Mutating an antibody Fv against a vinculin-binding-site protein

The target was a bony vertebrate protein annotated as containing a vinculin-binding site, and its sequence here may cover just one domain. The binder, an antibody Fv, sat against a surface of helices and neighboring loops.

Target sequence: MFVSSLQLDEGTSPEPEGSFVDYQTTMVKYSKAIAVTAQEMMTKSVTCPEELGCLASQVTTDYSQLALQGRLAAHTAEPEEIGFQIKTGVQELGHGCIFLVQKAGALQITPSDSYTKRELIECARTVTEKVLDCRRGLPSQ

Starting Fv: VH: QVQLVQSGAEVKKPGSSVKVSCKASGGTFRRAAIHWVRQAPGQGLEWIGRIWPILDKTNYNQKFKGRATITADKSTSTAYMELSSLRSEDTAVYYCARTDRGYYGALAYWGQGTLVTVSS VL: QIQLTQSPSSLSASVGDRVTITCSASSSQKWFYWYQQKPGKAPKAWIYYASNLLSGVPSRFSGSGSGTDYTLTISSLQPEDFATYYCQQRGKKTSTFGGGTKVEIK

A model of the two together, with the target as the first chain:
């Protein structure tokens, strides 16, 4: 999701139909799914690289849903700093996901390349870190 | 763990200014808003304003516009609130407080408070 | 500017009592909070987004409300609950606190 899609609508538009809590909760659900898949990609990069294509597709699909929910959460967050914090976290996670998917694709071309495996593992750790940043401060979590 | 440590108590004369500091540790200073709230003796909480350090963006309670200035130094993780043209009714405990992303704007972390006494 | 009117301003209650504190806003709100403050101490965030307890807040506390009318309820008052409770609303850029409700031992 790029910056212009999160800017306030300049004309007339309908109010979002869901609530902030619903959007935030759903966004967090997808962030957890991405972290699980990224961790699996680290393991499979060593043990079963042929599965990386499916896992990368899973990350892409889950991030698309997270970005949609995050945009709605940011739009419905009335305090400006909350909306901006959500937007920034979604963008940073998106950058991490792009790099992770790119390294998964590179490793499928050269499955035995230890440098590419190391890069994928580093990207997956970055994604996990960005997921934690998106969820920071959640109750009892 | 996030901690907010404020500067010590001050005694000021009417017409002067005071600058209270709030040093944050144990968390991400730049990504959370720092709010300033005061409490006169025996009275309730009064919101003064806030700063979001990553953007250097401030907002003030209209009552304090023109007298309050909130700033932050990201390199030292310290926020400041300066109140000018002090009057006796500005005598209060001044708190800094920080939001937590997961509590959706709640002021989850508070400094210990700084007593400012304005008297002739 | 948003006005928050808390009611009552003080109350006396016994351990075990059910206590209800209200906060009425001058216009409809969505971003609503409660704080507990004991004498000589900084406030503690207690309830966020009208009805969600912060970590460590006992389950005997609950928050409810929407629009202009919000409540904090203590189902069975305990000795550590004697304090002053403040409501807060947040708008886009600014915020307001209610006047507080002091809960005292009878």
């Amino acid at each position: 999701m790029f910056v212009s899609s999160l800017q306030l609508d300049e004309g007339t538009s309908p109010e979002p139909e869901g609530s902030f809590v619903d959007y935030q909760t759903t966004m967090v659900k997808y962030s957890k799914a991405i972290a699980v898949t990224a961790q699996e990609m680290m393991t499979k990069s060593v043990t079963c690289p042929e599965e990386l294509g499916c896992l990368a597709s899973q990350v892409t699909t889950d991030y698309s849903q997270l970005a949609l929910q995050g945009r709605l959460a940011a739009h419905t967050a009335e305090p400006e700093e909350i909306g901006f914090q959500i937007k920034t976290g979604v963008q940073e996670l998106g950058h991490g996901c792009i790099f992770l998917v790119q390294k998964a694709g590179a490793l499928q071309i050269t499955p035995s390349d230890s440098y590419t495996k190391r890069e994928l593992i580093e990207c997956a750790r970055t994604v996990t870190e960005k997921v934690l940043d998106c969820r920071r401060g959640l109750p009892s979590q | 763990q996030v901690q907010l440590v404020q500067s010590g108590a001050e005694v000021k004369k009417p017409g002067s200014s005071v600058k209270v500091s709030c040093k944050a540790s144990g968390g991400t200073f730049r990504r959370a808003a720092i709010h300033w709230v005061r409490q006169a003796p025996g009275q309730g909480l009064e919101w003064i304003g806030r700063i979001w350090p990553i953007l250097d963006k401030t907002n003030y309670n209209q009552k304090f516009k023109g007298r309050a200035t909130i700033t932050a130094d990201k390199s030292t993780s310290t926020a400041y609130m300066e109140l000018s043209s002090l009057r006796s009714e500005d005598t209060a405990v001044y708190y800094c407080a920080r939001t937590d992303r997961g509590y959706y704007g709640a002021l989850a972390y508070w400094g210990q408070g700084t007593l400012v006494t304005v008297s002739s | 500017q948003i006005q928050l009117t808390q009611s009552p301003s003080s109350l006396s209650a016994s351990v075990g009592d059910r206590v209800t504190i209200t906060c009425s806003a001058s216009s409809s709100q969505k971003w609503f909070y409660w704080y507990q403050q004991k004498p000589g101490k900084a406030p503690k965030a207690w309830i966020y987004y009208a009805s969600n307890l912060l970590s460590g807040v006992p389950s005997r506390f609950s928050g409810s409300g929407s629009g202009t009318d919000y409540t904090l309820t203590i189902s069975s008052l305990q000795p550590e609950d004697f304090a002053t409770y403040y409501c807060q609303q947040r708008g886009k850029k600014t915020s307001t606190f209610g006047g507080g409700t002091k809960v005292e031992i009878k």

The site included the stretch from A77 to E92, with acidic E80 and E81 beside nonpolar P79, I82 and F84. It also took in helical residues F20, V21, Q24 and D133, and the loop from R136 to P139.

Binder residues carry H: for the heavy chain or L: for the light chain, and target residues have no prefix. Numbering runs sequentially along each chain and follows no antibody scheme. All structures and binding effects here were computed, not measured. Each mutant was built on the parent, meaning the best design up to that point.

1. Relative to the starting Fv, H:W52I with H:R101P was predicted to favor complex formation. In CDR-H2, isoleucine kept tryptophan's contacts with E81 and F84. In CDR-H3, proline still rested against Q85, giving up arginine's hydrogen bond to the D133 backbone but also removing a positive charge near R136. Relief of that repulsion may have helped, though neither mutation was tested alone. Elsewhere, H:T99 gained a hydrogen bond to E81 and L:Y49 lost contact with F20. This mutant became the parent.

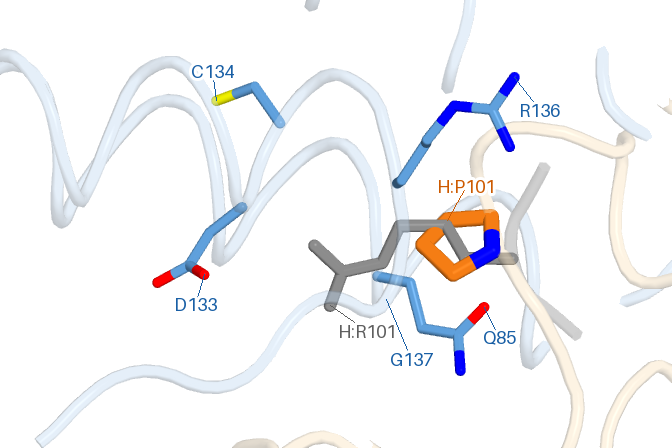
H:R101P near target Q85, D133 and R136, with the old side chain in gray, the new one in orange and target residues in blue. Throughout, dashed lines are the polar contacts of just the one model drawn; the text goes by what most predictions agree on, which may be fewer bonds.

2. With H:I54G and L:K93N, the binder was expected to hold the target more strongly. Glycine in CDR-H2 only grazed F84, where isoleucine had packed, and asparagine in CDR-L3 lost lysine's contact with E80. H:K57 settled against E80 as L:K92 lost its packing there, and H:T99 lost its bond to E81. These mostly subtractive changes did not readily explain the gain. Both mutations were carried forward.

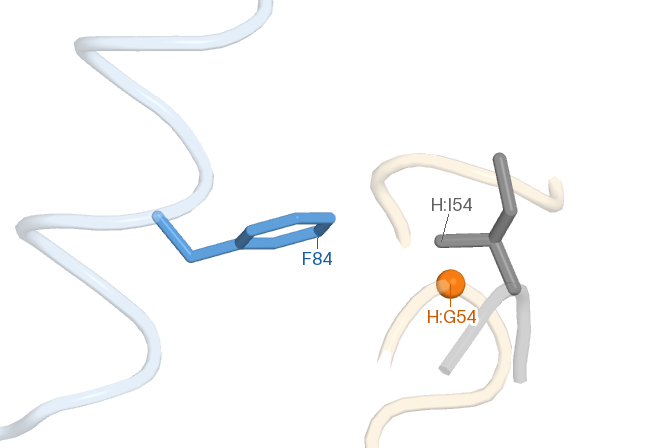
H:I54G beside target F84.

3. L:N93T versus the parent came out about even in predicted binding. Asparagine had made no lasting target contact, and threonine merely brushed E80, so this exchange of small polar side chains probably altered little. The parent stayed.

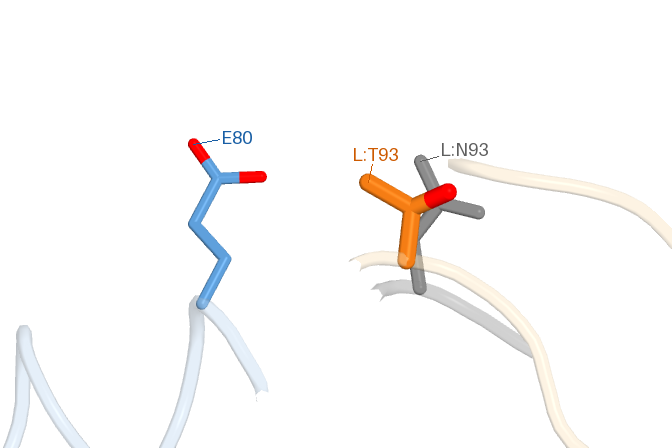
L:N93T beside target E80.

4. Versus the parent, H:T99Y with L:W31Y was modelled to bind far worse. The CDR-L1 tryptophan had spread across F20, A77, E78, P79 and I82. The smaller tyrosine hydrogen-bonded to the E78 backbone but lay against only E78 and P79. In CDR-H3, H:Y99 kept threonine's bond to Q85, added one to the E81 backbone and pressed against both residues, while H:R31 lost its backbone bond to Q85. Losing tryptophan's broad nonpolar cover was a plausible cause, though the added bulk at H:99 could have contributed. The pair was dropped.

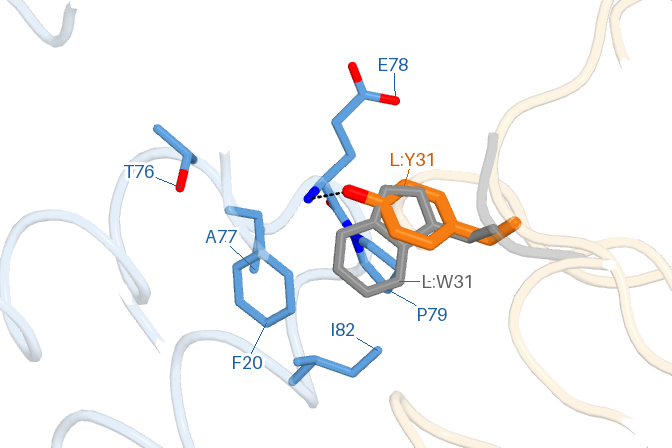
L:W31Y among target F20, A77, E78, P79 and I82.

5. For H:G54V with L:R90S, the computed effect on binding was roughly neutral. Valine restored packing against F84. Serine in CDR-L3 kept arginine's contact with P79 but lost its salt bridge to E81, and H:P101 came away from Q85. Either the salt bridge was worth little or the valine offset its loss. The parent was unchanged.

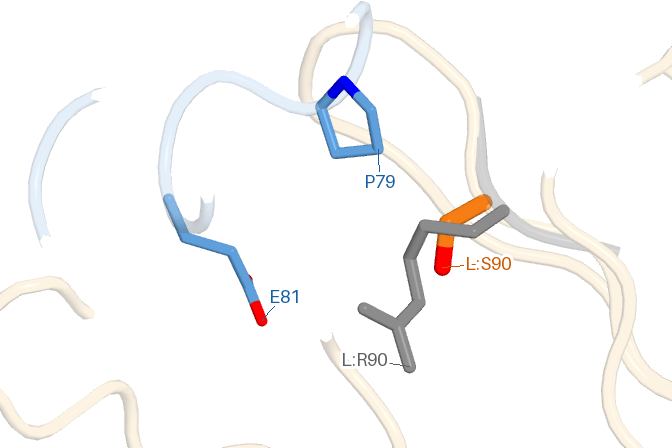
L:R90S near target P79 and E81.

6. Relative to the parent, H:G54F with L:Y33L seemed to disfavor complex formation in the predictions. Phenylalanine leaned on F84, which glycine had hardly reached, while leucine in CDR-L1 lost tyrosine's faint contact with I82. The ring at H:54 may have been too bulky, or L:Y33 may have supported its neighbors, but the contacts did not settle the matter. Neither mutation was kept.

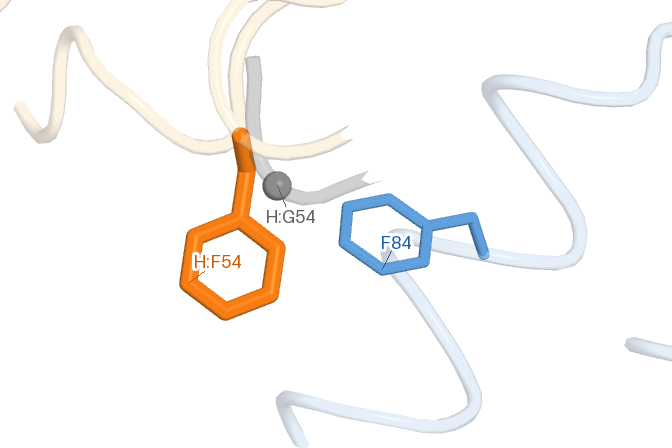
H:G54F beside target F84.

7. With L:R90L, the binder was predicted to hold the target more strongly. Arginine had touched P79 and formed a salt bridge with E81, whereas leucine nestled against P79, E81 and I82. A branched nonpolar side chain probably suited this proline and isoleucine surface, and E81 still had polar partners on the heavy chain. Meanwhile, H:R31 traded its salt bridge with E92 for hydrogen bonds to T88 and the Q85 backbone. This mutant became the parent.

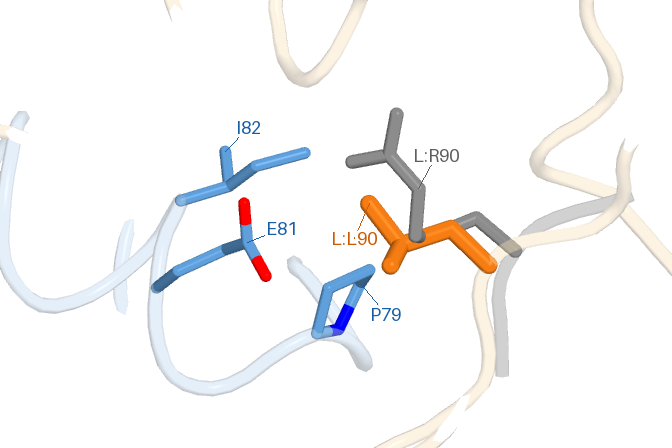
L:R90L near target P79, E81 and I82.

8. H:G54Q and the parent were computed to bind about the same. Glutamine made fuller contact with F84 than glycine had, while H:R31 returned to E92 and released Q85 and T88. Filling the space beside F84 brought no apparent net benefit, and glycine stayed.

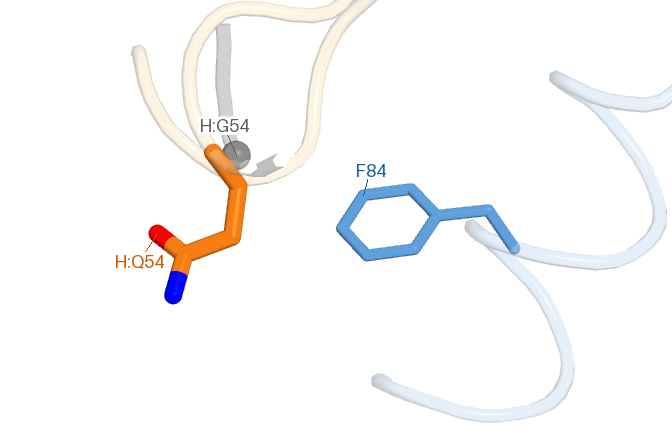
H:G54Q beside target F84.

9. Versus the parent, H:G102Y with L:N52V was expected to bind about equally well. Tyrosine in CDR-H3 lay against R136, which glycine had only skimmed. Valine in CDR-L2 kept asparagine's contact with P139, and L:Y49 now reached that proline too. Extra packing may have counted for little on a loop so near the end of the target chain. The parent was retained.

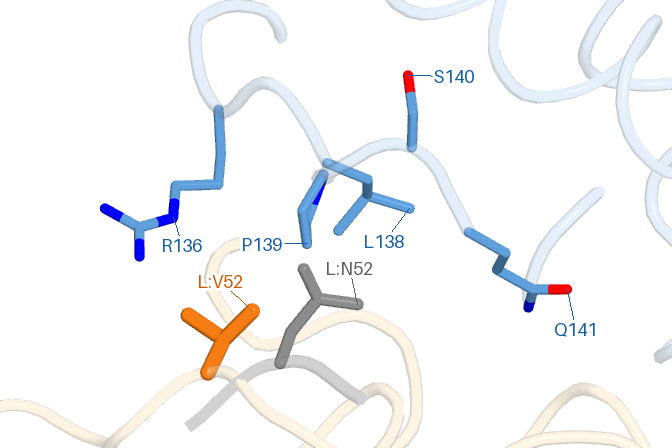
L:N52V near target R136, L138 and P139.

10. For H:H35N with H:P101H, the predicted effect on binding was unfavorable. Histidine in CDR-H1 had hydrogen-bonded to E81, and the shorter asparagine found no stable target partner. H:H101 kept proline's contact with Q85 and added packing with D133 and a bond to its backbone. H:Y104 reached I82, and H:R31 regained E92 but lost bonds to Q85 and T88. The missing bond to E81 may have outweighed the additions, although losing proline's rigidity could also have mattered. Both mutations were discarded.

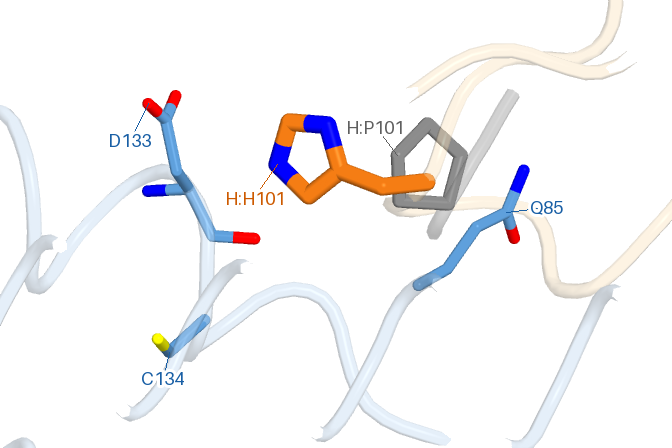
H:P101H near target Q85, D133 and C134.

11. Relative to the parent, H:H35Y with H:T99Y was modelled to disfavor complex formation. H:Y35 still hydrogen-bonded to E81 and now pressed against it. H:Y99 exchanged threonine's bond to Q85 for one to the E81 backbone and contacted both residues. H:R31 lost its bonds to Q85 and T88 while reaching G89, and H:Y104 reached V21. The large rings may have crowded the space around E81 despite their new contacts. The parent stayed.

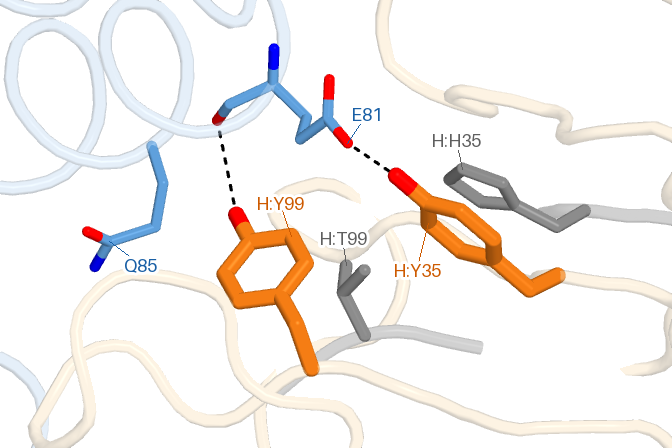
H:T99Y and H:H35Y around target E81 and Q85.

12. With L:N52D, the binder was expected to hold the target about as strongly as before. Aspartate lost asparagine's contact with P139. H:Y104 and L:Y48 came away from L138, and H:Y104 lost its bond to the R136 backbone, while L:Y49 gained F20. Tolerance of these losses again suggested that this target loop contributed little. The mutation was not kept.

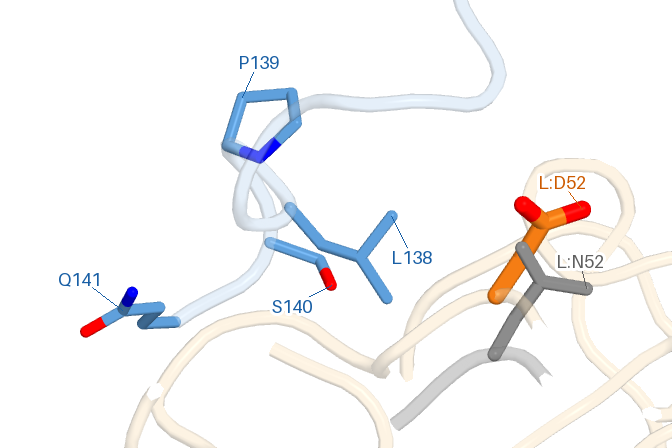
L:N52D near target L138, P139 and S140.

13. H:Y103R versus the parent was close to a tie in computed binding. The CDR-H3 tyrosine had rested on R136, whereas arginine scarcely met it. The flexible new side chain may have kept its like charge at a distance, and the lost packing appeared dispensable. The parent was unchanged.

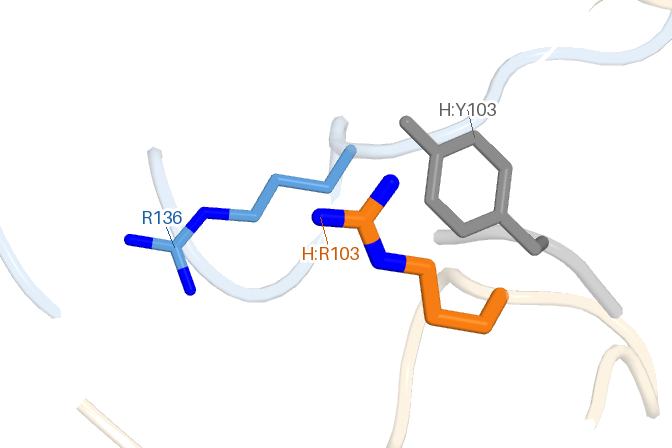
H:Y103R beside target R136.

14. Versus the parent, L:Y49R with L:L90H was predicted to bind worse. In CDR-L2, arginine contacted F20 where tyrosine had covered V21 and L138. Histidine kept P79 but lost leucine's contacts with E81 and I82. H:Y104 also let go of L138 and the R136 backbone, and H:R31 lost its bond to T88. Both mutations put more polar groups against nonpolar surfaces, so either could have been responsible. Neither was kept.

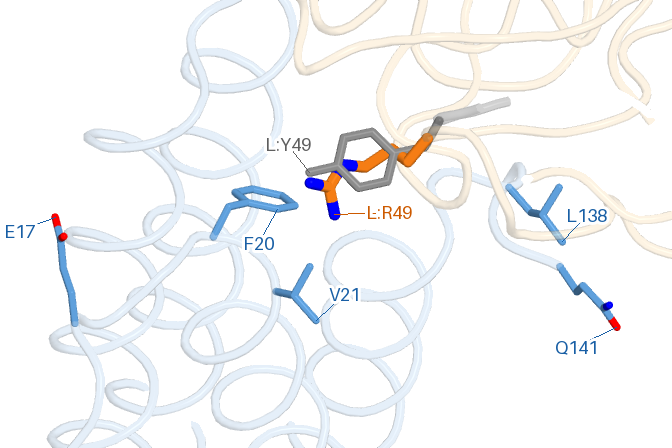
L:Y49R near target F20, V21 and L138.

The best design overall was mutant 7, carrying H:W52I, H:I54G, H:R101P, L:R90L and L:K93N. It was predicted to bind far better than the starting Fv, and its interface was modelled with confidence.

Final Fv: VH: QVQLVQSGAEVKKPGSSVKVSCKASGGTFRRAAIHWVRQAPGQGLEWIGRIIPGLDKTNYNQKFKGRATITADKSTSTAYMELSSLRSEDTAVYYCARTDPGYYGALAYWGQGTLVTVSS VL: QIQLTQSPSSLSASVGDRVTITCSASSSQKWFYWYQQKPGKAPKAWIYYASNLLSGVPSRFSGSGSGTDYTLTISSLQPEDFATYYCQQLGKNTSTFGGGTKVEIK

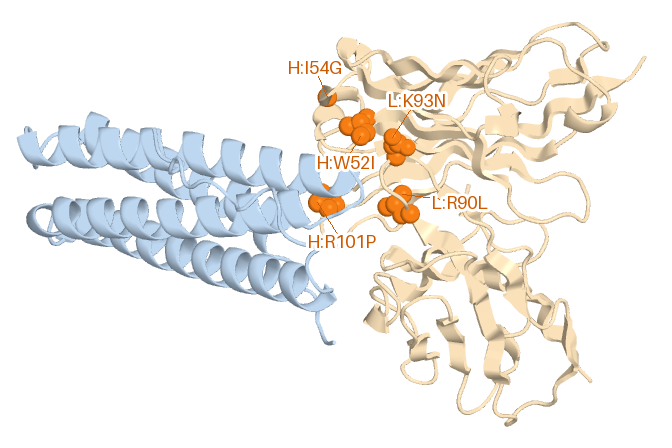
The whole final complex, with the target in pale blue, the binder in pale orange and side chains that differ from the start as orange spheres.

The predictions favored nonpolar cover over P79 and I82, supplied by leucine at L:90 and a broad tryptophan at L:31 that also reached F20. Only the leucine's benefit was isolated by a single mutation. The target's acids had polar or positive partners, with H:H35 and H:R50 at E81 and H:K57 at E80. Aliphatic H:I52 and H:L55 covered F84, compact H:T99 and H:P101 met Q85, and H:R31 linked Q85, T88 and D133. Tyrosines H:Y104 and L:Y49 extended the interface across F20, V21, Q24 and L138.

The predictions disfavored pairs that put tyrosine at H:99, replaced H:H35 or L:W31, made L:49 and L:90 more polar, or combined H:G54F with L:Y33L. They also hinted that H:101 was better without a positive charge near R136. Added bulk at H:54 and changes facing the R136 to P139 loop brought no predicted gain, so a good fit from P79 to Q85 appeared to matter more than extra contacts at the edges.